Substitutions in an antibody Fv designed against the DRBM domain of ribonuclease 3

The target is the double-stranded RNA-binding (DRBM) domain of ribonuclease 3 from Azobacteroides pseudotrichonymphae genomovar. CFP2.

Target sequence: NFKSKLFEWCQKHKILLQFQTLENFTDNNRNVVFQIQALLNNHIAGIGIGYSKRESQQHASQMTWRKIRT

Starting Fv: VH: EVQLVESGGGLVQPGRSLRLSCTASGFTFSDYFMSWVRQAPGKGLEWVAEINNFLGFVHTEYAESVKGRFTISRDDSKSIVYLQMNSLRTEDTALYYCTRESEIYVPNKGIWLLAMDVWGKGTTVTVSS VL: DIQMTQSPSSVSASVGDRVTITCRASQSVEFDLNWYQQKPGKAPKLLIYAADSLQSGVPSRFSGSGSGTDFTLTISSLQPEDFASYFCQQWNMYYFTFGGGTKVEME

Predicted structure:
Amino acid sequence: NFKSKLFEWCQKHKILLQFQTLENFTDNNRNVVFQIQALLNNHIAGIGIGYSKRESQQHASQMTWRKIRT
Amino acid sequence: EVQLVESGGGLVQPGRSLRLSCTASGFTFSDYFMSWVRQAPGKGLEWVAEINNFLGFVHTEYAESVKGRFTISRDDSKSIVYLQMNSLRTEDTALYYCTRESEIYVPNKGIWLLAMDVWGKGTTVTVSS
Amino acid sequence: DIQMTQSPSSVSASVGDRVTITCRASQSVEFDLNWYQQKPGKAPKLLIYAADSLQSGVPSRFSGSGSGTDFTLTISSLQPEDFASYFCQQWNMYYFTFGGGTKVEME
Repeated sequence: NFKSKLFEWCQKHKILLQFQTLENFTDNNRNVVFQIQALLNNHIAGIGIGYSKRESQQHASQMTWRKIRT
Repeated sequence: EVQLVESGGGLVQPGRSLRLSCTASGFTFSDYFMSWVRQAPGKGLEWVAEINNFLGFVHTEYAESVKGRFTISRDDSKSIVYLQMNSLRTEDTALYYCTRESEIYVPNKGIWLLAMDVWGKGTTVTVSS
Repeated sequence: DIQMTQSPSSVSASVGDRVTITCRASQSVEFDLNWYQQKPGKAPKLLIYAADSLQSGVPSRFSGSGSGTDFTLTISSLQPEDFASYFCQQWNMYYFTFGGGTKVEME
């Protein structure tokens, strides 16, 4: 669970974690697709998309975690 | 023009040390993961080590074959990646490439991956008695 | 560790031939599979990323397919400049592993 790992890491290091919803768009089947970016101290760290905000946050968190882990 | 130039290779005896450098130009160095990949004569490619620095947090990874002996580091102010190689063995003999890893997000697959999109020409390390 | 097995290790082919190279992962890598081309005496060059996406500047005769454990690189009509070695590569968030390579050489 990358969102939980990222949240705990940010708390430990006193880093502000924010998720910002970017523009949504519609796929070929008329499903809404969410685009969300994760920010660490106002720096863009990861971007994710999905069919829910929760899914998009998980993808953005995964991308962010790959940059900061260890 | 994006370039990576390796240096520091040479002939050394087993058990000795050698330090490789990779000078980067033509791109914003601090935005990228960097790696070393080696290729033994007549053999395939072997990833060696990776480094990234994000907001001052340094991430490194090592292949099991070099863990504890090699150290990757970077100096973002000079756009240089280093590979410190200690306790060298004959099986470390190879052409050592510096690589840049680009972050690629593939929305339709829901994945995020790294790919080595820029390579240097390599520097040769020979470990022999 | 994830192991990548490429086959064949070499293939002899002529200009115009269709060439197929396979790569098998010891466990699923989903779509985290890249292909590289290395011409003799040169550094490798990224060819395909995410199993089937062509890197910029790569000719359309190259294509990739597969997911999970089984992947294929196809050259639809071999050209003289395509005689080279080809390597698959996985990334699992922690480390890279290359396949052993496939040498495509002139018949």

The site comprises target W9, H13, E55, H59, Q62, M63, R66, K67 and I68 in helices, F25, V33, L40, H43, I44, A45, I47, I49 and G50 in strands, and I15, Y51 and R69 in loops. It thus combines nonpolar surface with a cluster of basic side chains. All structures and binding effects are computed rather than measured, and may be mistaken.

Binder residues carry the prefix VH or VL, and unprefixed residues belong to the target. Numbering is sequential along each chain. Each variant is made from and compared with the incumbent, the best design so far. The first incumbent is the starting Fv, which has no reliable placement on the target.

(1) VH F54V is expected to worsen binding. This CDR-H2 substitution trades an aromatic ring for a small branched side chain. Neither design is placed with confidence, so contacts cannot explain the result, although a loss of nonpolar surface is one possibility.

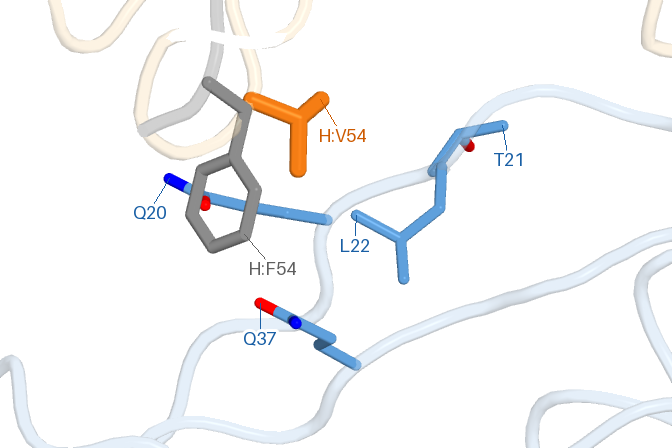
VH F54V with the incumbent laid onto the variant's pose, showing the old side chain in gray, the new one in orange and target Q20, T21, L22 and Q37 in blue. In every panel, a dashed line is a polar contact in that particular model; only those that persist from model to model count as bonds in the text.

(2) VH F57L is predicted to weaken binding to the target. Leucine keeps this CDR-H2 position hydrophobic but lacks the broad, flat face of phenylalanine. The binding mode remains uncertain, so the decline cannot be traced to a particular contact.

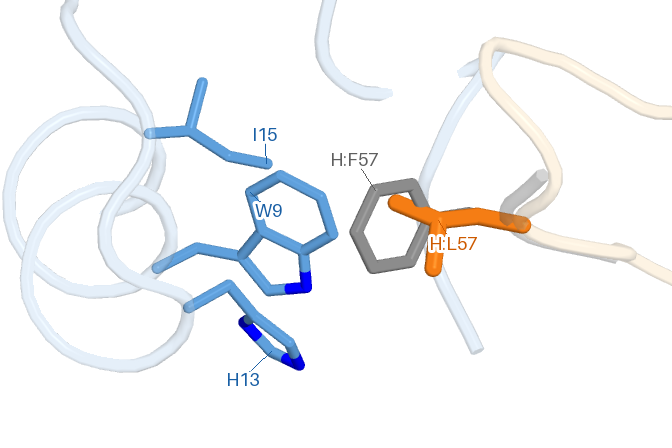
VH F57L with target W9, H13 and I15.

(3) In the VH L55H variant, predicted recognition of the target is poorer than in the incumbent. A polar imidazole replaces an aliphatic side chain in CDR-H2. Histidine is generally more costly to bury, but there is no dependable pose against which to check that explanation.

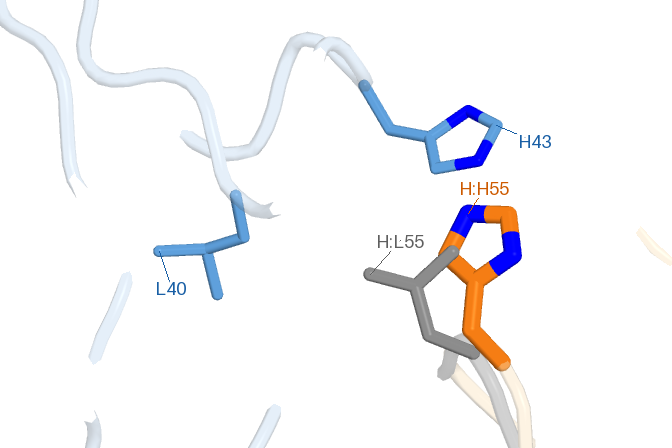
VH L55H with target L40 and H43.

(4) For the VH L55M variant, computed affinity stays about level, and the incumbent is retained. The contacts are again unresolved. Methionine resembles leucine in size and hydrophobicity, so the contrast with histidine suggests that nonpolar character matters more here than exact shape.

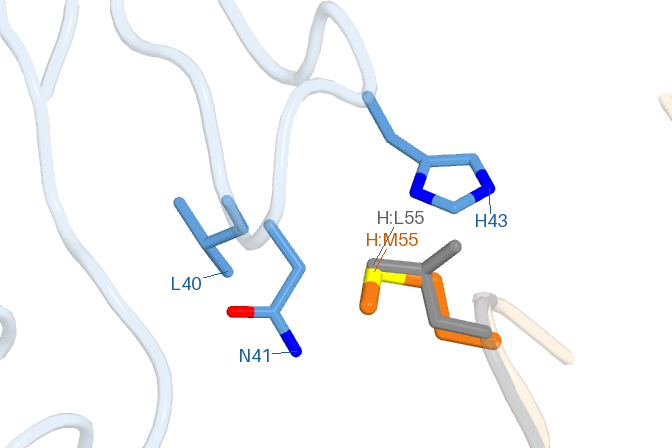
VH L55M with target L40, N41 and H43.

(5) The predicted verdict on VH F57V is an impaired binder. Valine, like leucine, falls short of phenylalanine in the starting background. Size or aromaticity may be responsible, though neither complex is defined well enough to say.

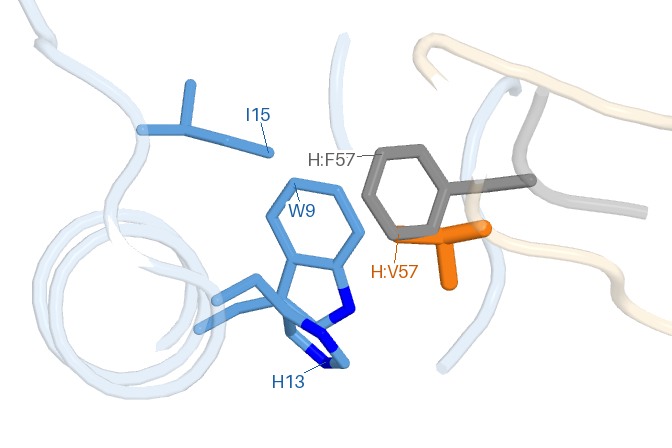
VH F57V with target W9, H13 and I15.

(6) Modelled affinity following VH H59W turns out lower. The indole is bulkier and less polar than the imidazole it replaces and may be harder to accommodate in CDR-H2. Without a trustworthy pose, this remains conjecture.

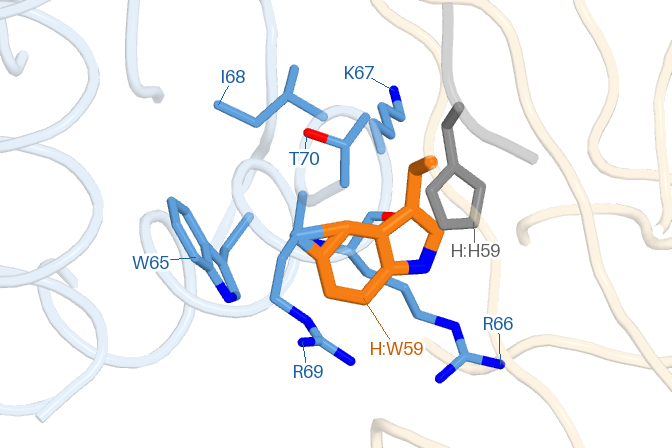
VH H59W with target W65, R66, K67, I68, R69 and T70.

(7) VH G110L + VH I111N is predicted to improve binding, and the variant becomes the incumbent. With these CDR-H3 substitutions, the Fv takes up a well-defined position. VH L110 lies against target V33, I49 and Y51, supplying a hydrophobic side chain where glycine has none, while VH N111 only grazes I49 and H59. Covering this nonpolar patch plausibly anchors the loop, but the comparison does not separate the two substitutions.

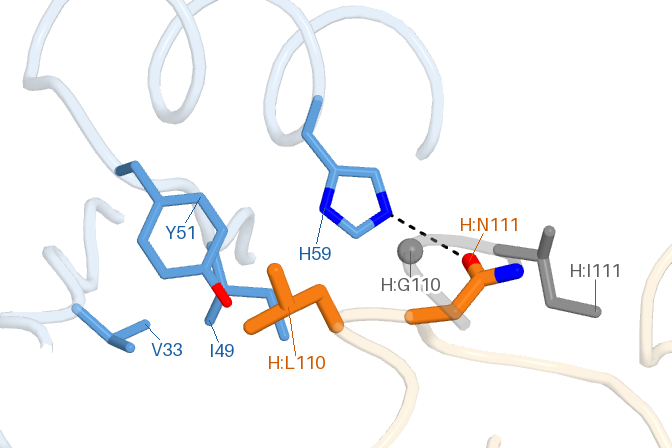
VH G110L + VH I111N with target V33, I49, Y51 and H59.

(8) VH L55S + VH E103K is predicted to weaken binding greatly. In the incumbent, VH L55 rests against target L40 and H43, and VH E103 in CDR-H3 forms a salt bridge with K67. The variant can no longer be placed reliably. Serine offers little nonpolar surface, and lysine would bring a positive charge toward a basic patch. Either change, or both, could account for the loss.

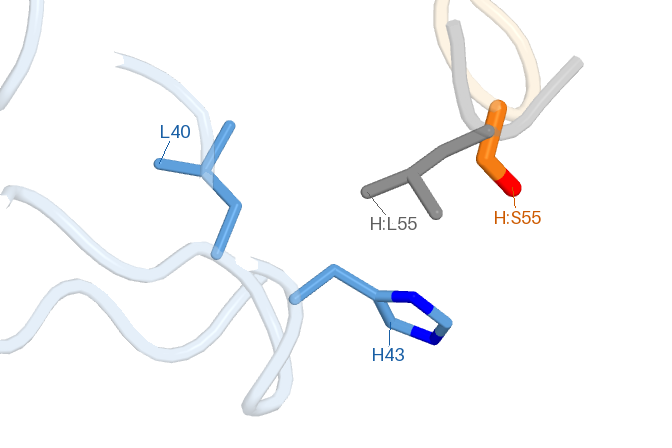
VH L55S with target L40 and H43, the variant laid onto the incumbent's pose.

(9) In the VH L114V variant, predicted recognition is improved, and the substitution is carried forward. Both leucine and valine at this CDR-H3 position contact target R66, and VH E103 now also meets M63. The shorter, β-branched side chain may let the loop settle more closely on the helix, although the contacts at the substituted position do not themselves explain the gain.

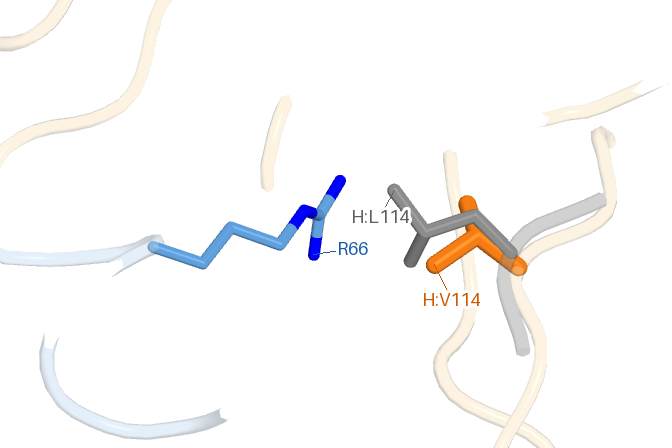
VH L114V with target R66.

(10) For the VH Y105I variant, computed affinity rises sharply, making it the new incumbent. The CDR-H3 tyrosine hydrogen-bonds to target Q35 and contacts I49, whereas isoleucine gives up that bond and nestles against both I47 and I49. Further along the loop, VH L110 gains a backbone hydrogen bond to target H59, VH N111 closes against the same histidine, and VH W112 hydrogen-bonds to its backbone. A compact aliphatic residue appears to suit the strand surface and to seat the rest of the loop, outweighing the lost polar contact.

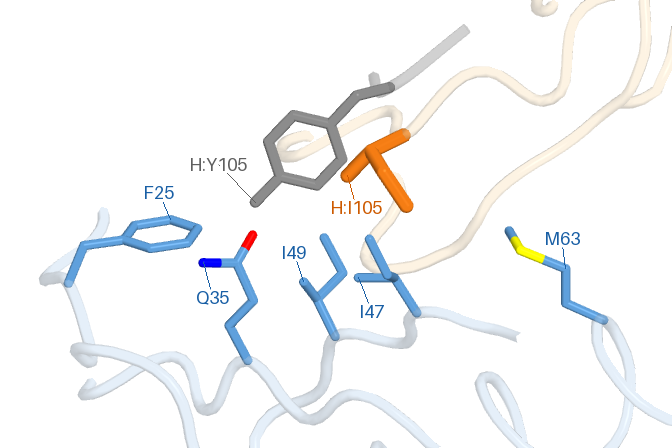
VH Y105I with target F25, Q35, I47, I49 and M63.

(11) The predicted verdict on VH N111I is a severely impaired binder. Asparagine sits against target H59, whereas isoleucine only brushes I49. The backbone hydrogen bond from VH L110 to H59 is lost, as is the contact of VL M93 with R66. This reversal isolates one substitution from variant 7 and indicates that asparagine matters in its own right in this background, perhaps by supporting the loop shape that engages H59.

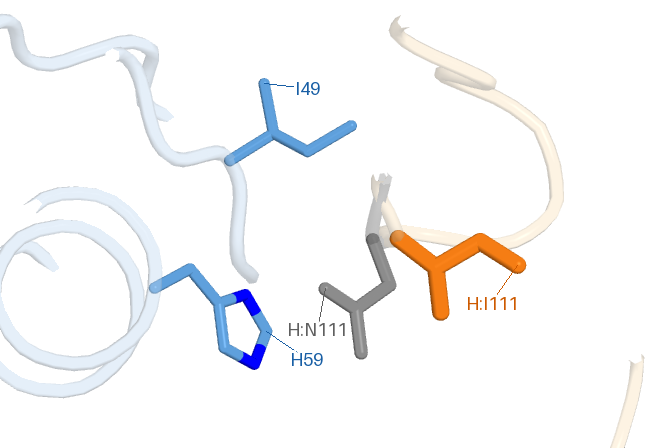
VH N111I with target I49 and H59.

(12) Modelled affinity following VL Y94Q turns out essentially unchanged, and the incumbent stands. The CDR-L3 tyrosine lies against target R69, which glutamine scarcely reaches, and VL M93 loses its contact with R66. These light-chain contacts seem to contribute little, which also suggests that the decline in variant 11 arises mainly around target H59.

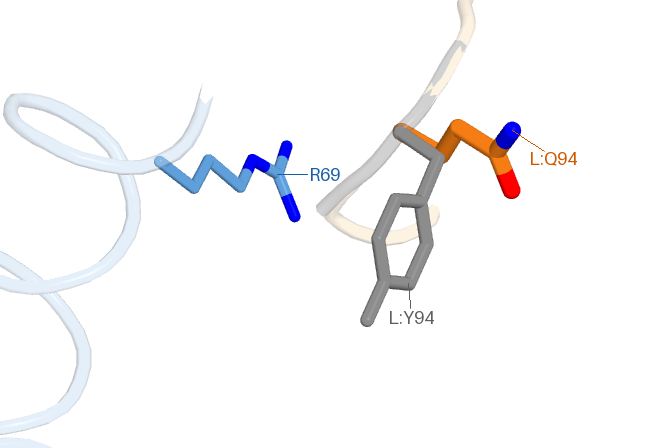
VL Y94Q with target R69.

(13) VH V58L is expected to make little difference to binding and is not carried forward. Valine at this CDR-H2 position has no persistent target contact. Leucine makes glancing contact with R69 and T70, and neighboring VH F57 gains contact with I68. The position appears too peripheral for an extra methylene group to matter.

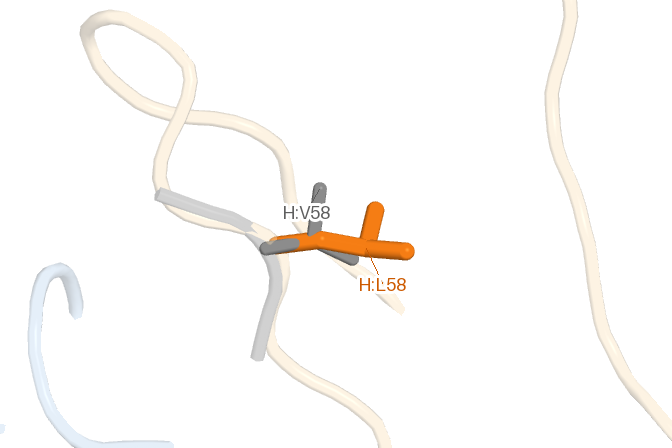
VH V58L in close-up, with no target residue near enough to be drawn.

(14) VH F57V is predicted to leave binding about unchanged, so phenylalanine stays. The ring contacts target W9, H13 and I15, while valine meets I68 instead. VH F54 loses its own contact with I68, and VH E61 gains a salt bridge with R69. The same substitution is unfavorable in variant 5. Here the new contacts may offset the old, or the remodelled CDR-H3 may make the Fv less dependent on this ring.

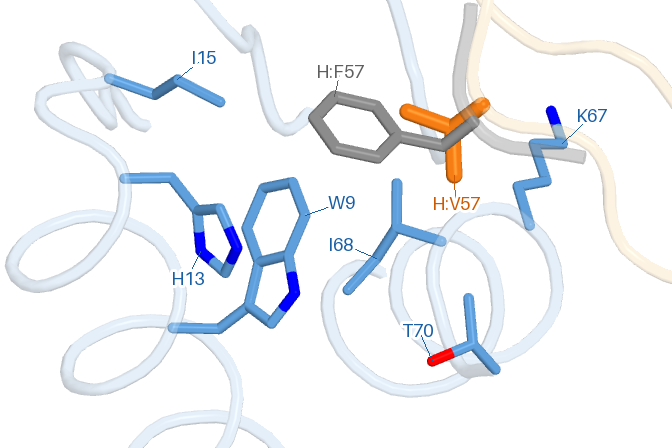
VH F57V with target W9, H13, I15, K67, I68 and T70.

(15) In the VH N111M variant, predicted recognition is poorer than in the incumbent. Methionine gives up asparagine's contact with target H59 and finds no lasting partner. VH W112 also loses its packing against H59, and new contacts of VH W112 with R66 and VH P107 with I49 apparently do not compensate. A long nonpolar side chain seems ill suited to holding the loop against the histidine.

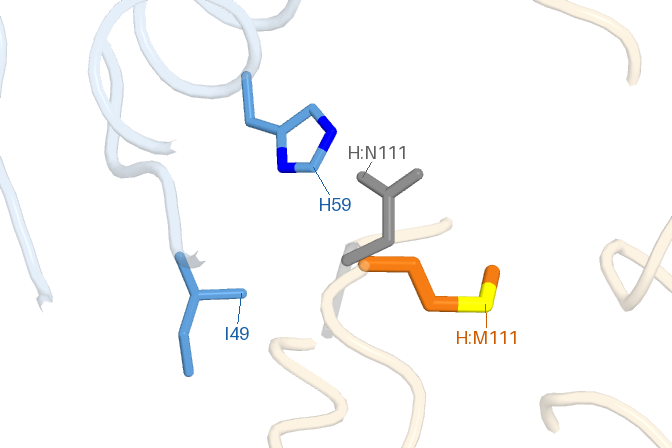
VH N111M with target I49 and H59.

(16) For the VH E101D + VH V114L variant, computed affinity falls steeply. Both CDR-H3 positions engage target R66 in the incumbent. Aspartate keeps the charge of glutamate but loses the salt bridge, plausibly because it is one methylene shorter, and leucine only skims R66. Also lost are the contacts of VH F54 with I68 and VH E103 with M63, and the VH L110 backbone bond to H59. The decline comes despite a new salt bridge from VH E61 to R69 and contacts of VH N108 with D27 and VH L110 with I49. Variant 9 suggests that leucine bears part of the cost, but the share due to aspartate is not isolated.

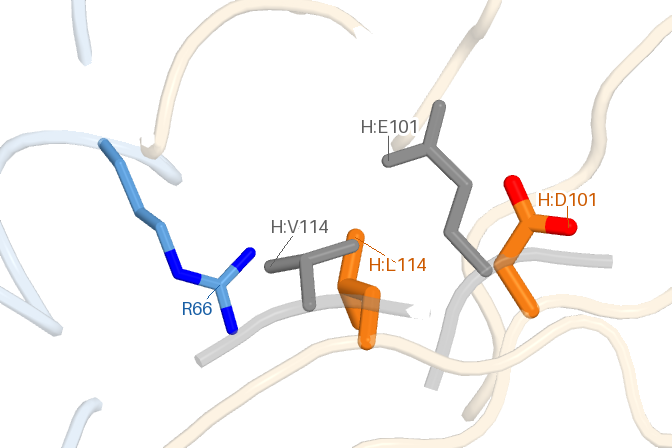
VH E101D + VH V114L with target R66.

(17) The predicted verdict on VH N111G is an impaired binder. Glycine does not maintain the contact with target H59, and VH W112 loses both its packing and its hydrogen bond there. VL M93 parts from R66, while VH L55 gains contact with L40 and VH P107 with I49. Since glycine, methionine and isoleucine all fall short, excess bulk cannot be the whole explanation. Each disturbs the contacts around H59, which asparagine's small polar side chain may help to organize.

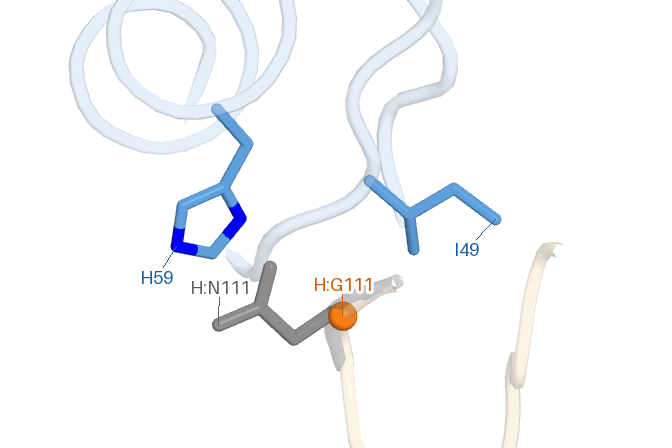
VH N111G with target I49 and H59.

(18) Modelled affinity following VH L110I + VH W112M turns out much lower. Isoleucine keeps leucine's contacts with target V33 and Y51 but loses G50 and the backbone bond to H59. Methionine retains M63 and reaches I47, but lacks tryptophan's packing against H59 and Q62 and has no side-chain donor for the H59 backbone. VH I105 also leaves I47 and VH N111 leaves H59, although VH F54 gains H43 and VH E61 pairs with R69. Release of target H59 is a plausible cause, but neither substitution can be blamed alone.

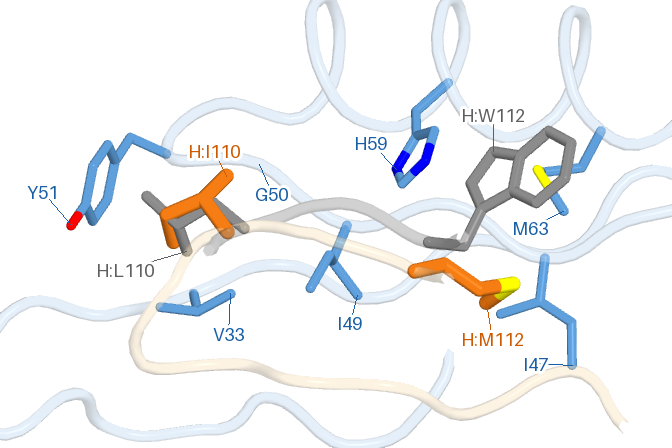
VH L110I + VH W112M with target V33, I47, I49, G50, Y51, H59 and M63.

The best design overall is variant 10, which carries VH Y105I + VH G110L + VH I111N + VH L114V. It is predicted to bind far better than the starting Fv, and its interface is modelled with confidence.

Final Fv: VH: EVQLVESGGGLVQPGRSLRLSCTASGFTFSDYFMSWVRQAPGKGLEWVAEINNFLGFVHTEYAESVKGRFTISRDDSKSIVYLQMNSLRTEDTALYYCTRESEIIVPNKLNWLVAMDVWGKGTTVTVSS VL: DIQMTQSPSSVSASVGDRVTITCRASQSVEFDLNWYQQKPGKAPKLLIYAADSLQSGVPSRFSGSGSGTDFTLTISSLQPEDFASYFCQQWNMYYFTFGGGTKVEME

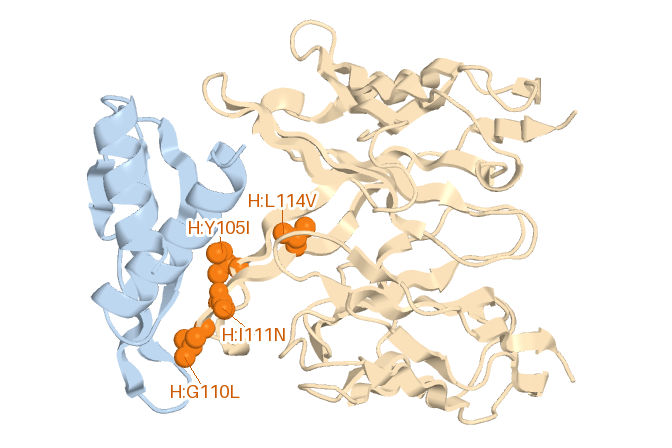
The whole final complex, with the target in pale blue, the binder in pale orange and the side chains that differ from the start as orange spheres.

Against this target, the predictions favor a CDR-H3 that covers the nonpolar strand surface while holding target H59. This calls for a compact aliphatic residue, VH I105, against I47 and I49, with VH L110 over V33, G50 and Y51 and VH P107 beside F25. Around H59, asparagine is preferred at VH 111 over every alternative tried, flanked by the backbone of VH L110 and the hydrogen-bonding aromatic side chain of VH W112.

At the basic helix, the favored design presents glutamates: VH E50, VH E101 and VH E103 pair with target R66, and VH E103 also with K67. VH F33 and VL W91 add aromatic packing, and valine is preferred to leucine at VH 114. In CDR-H2, the predictions favor an aromatic VH F54, which contacts L40, I44, A45, K67 and I68, together with leucine or methionine at VH 55 and histidine over tryptophan at VH 59. VH 58 and VL 94 tolerate the substitutions tried, as does VH 57 in the final background only. The changes to avoid are those that loosen the loop from target H59, reduce nonpolar surface at VH 54 or VH 55, or, on the less direct evidence of paired substitutions, shorten or reverse the charge of the acidic side chains facing R66 and K67.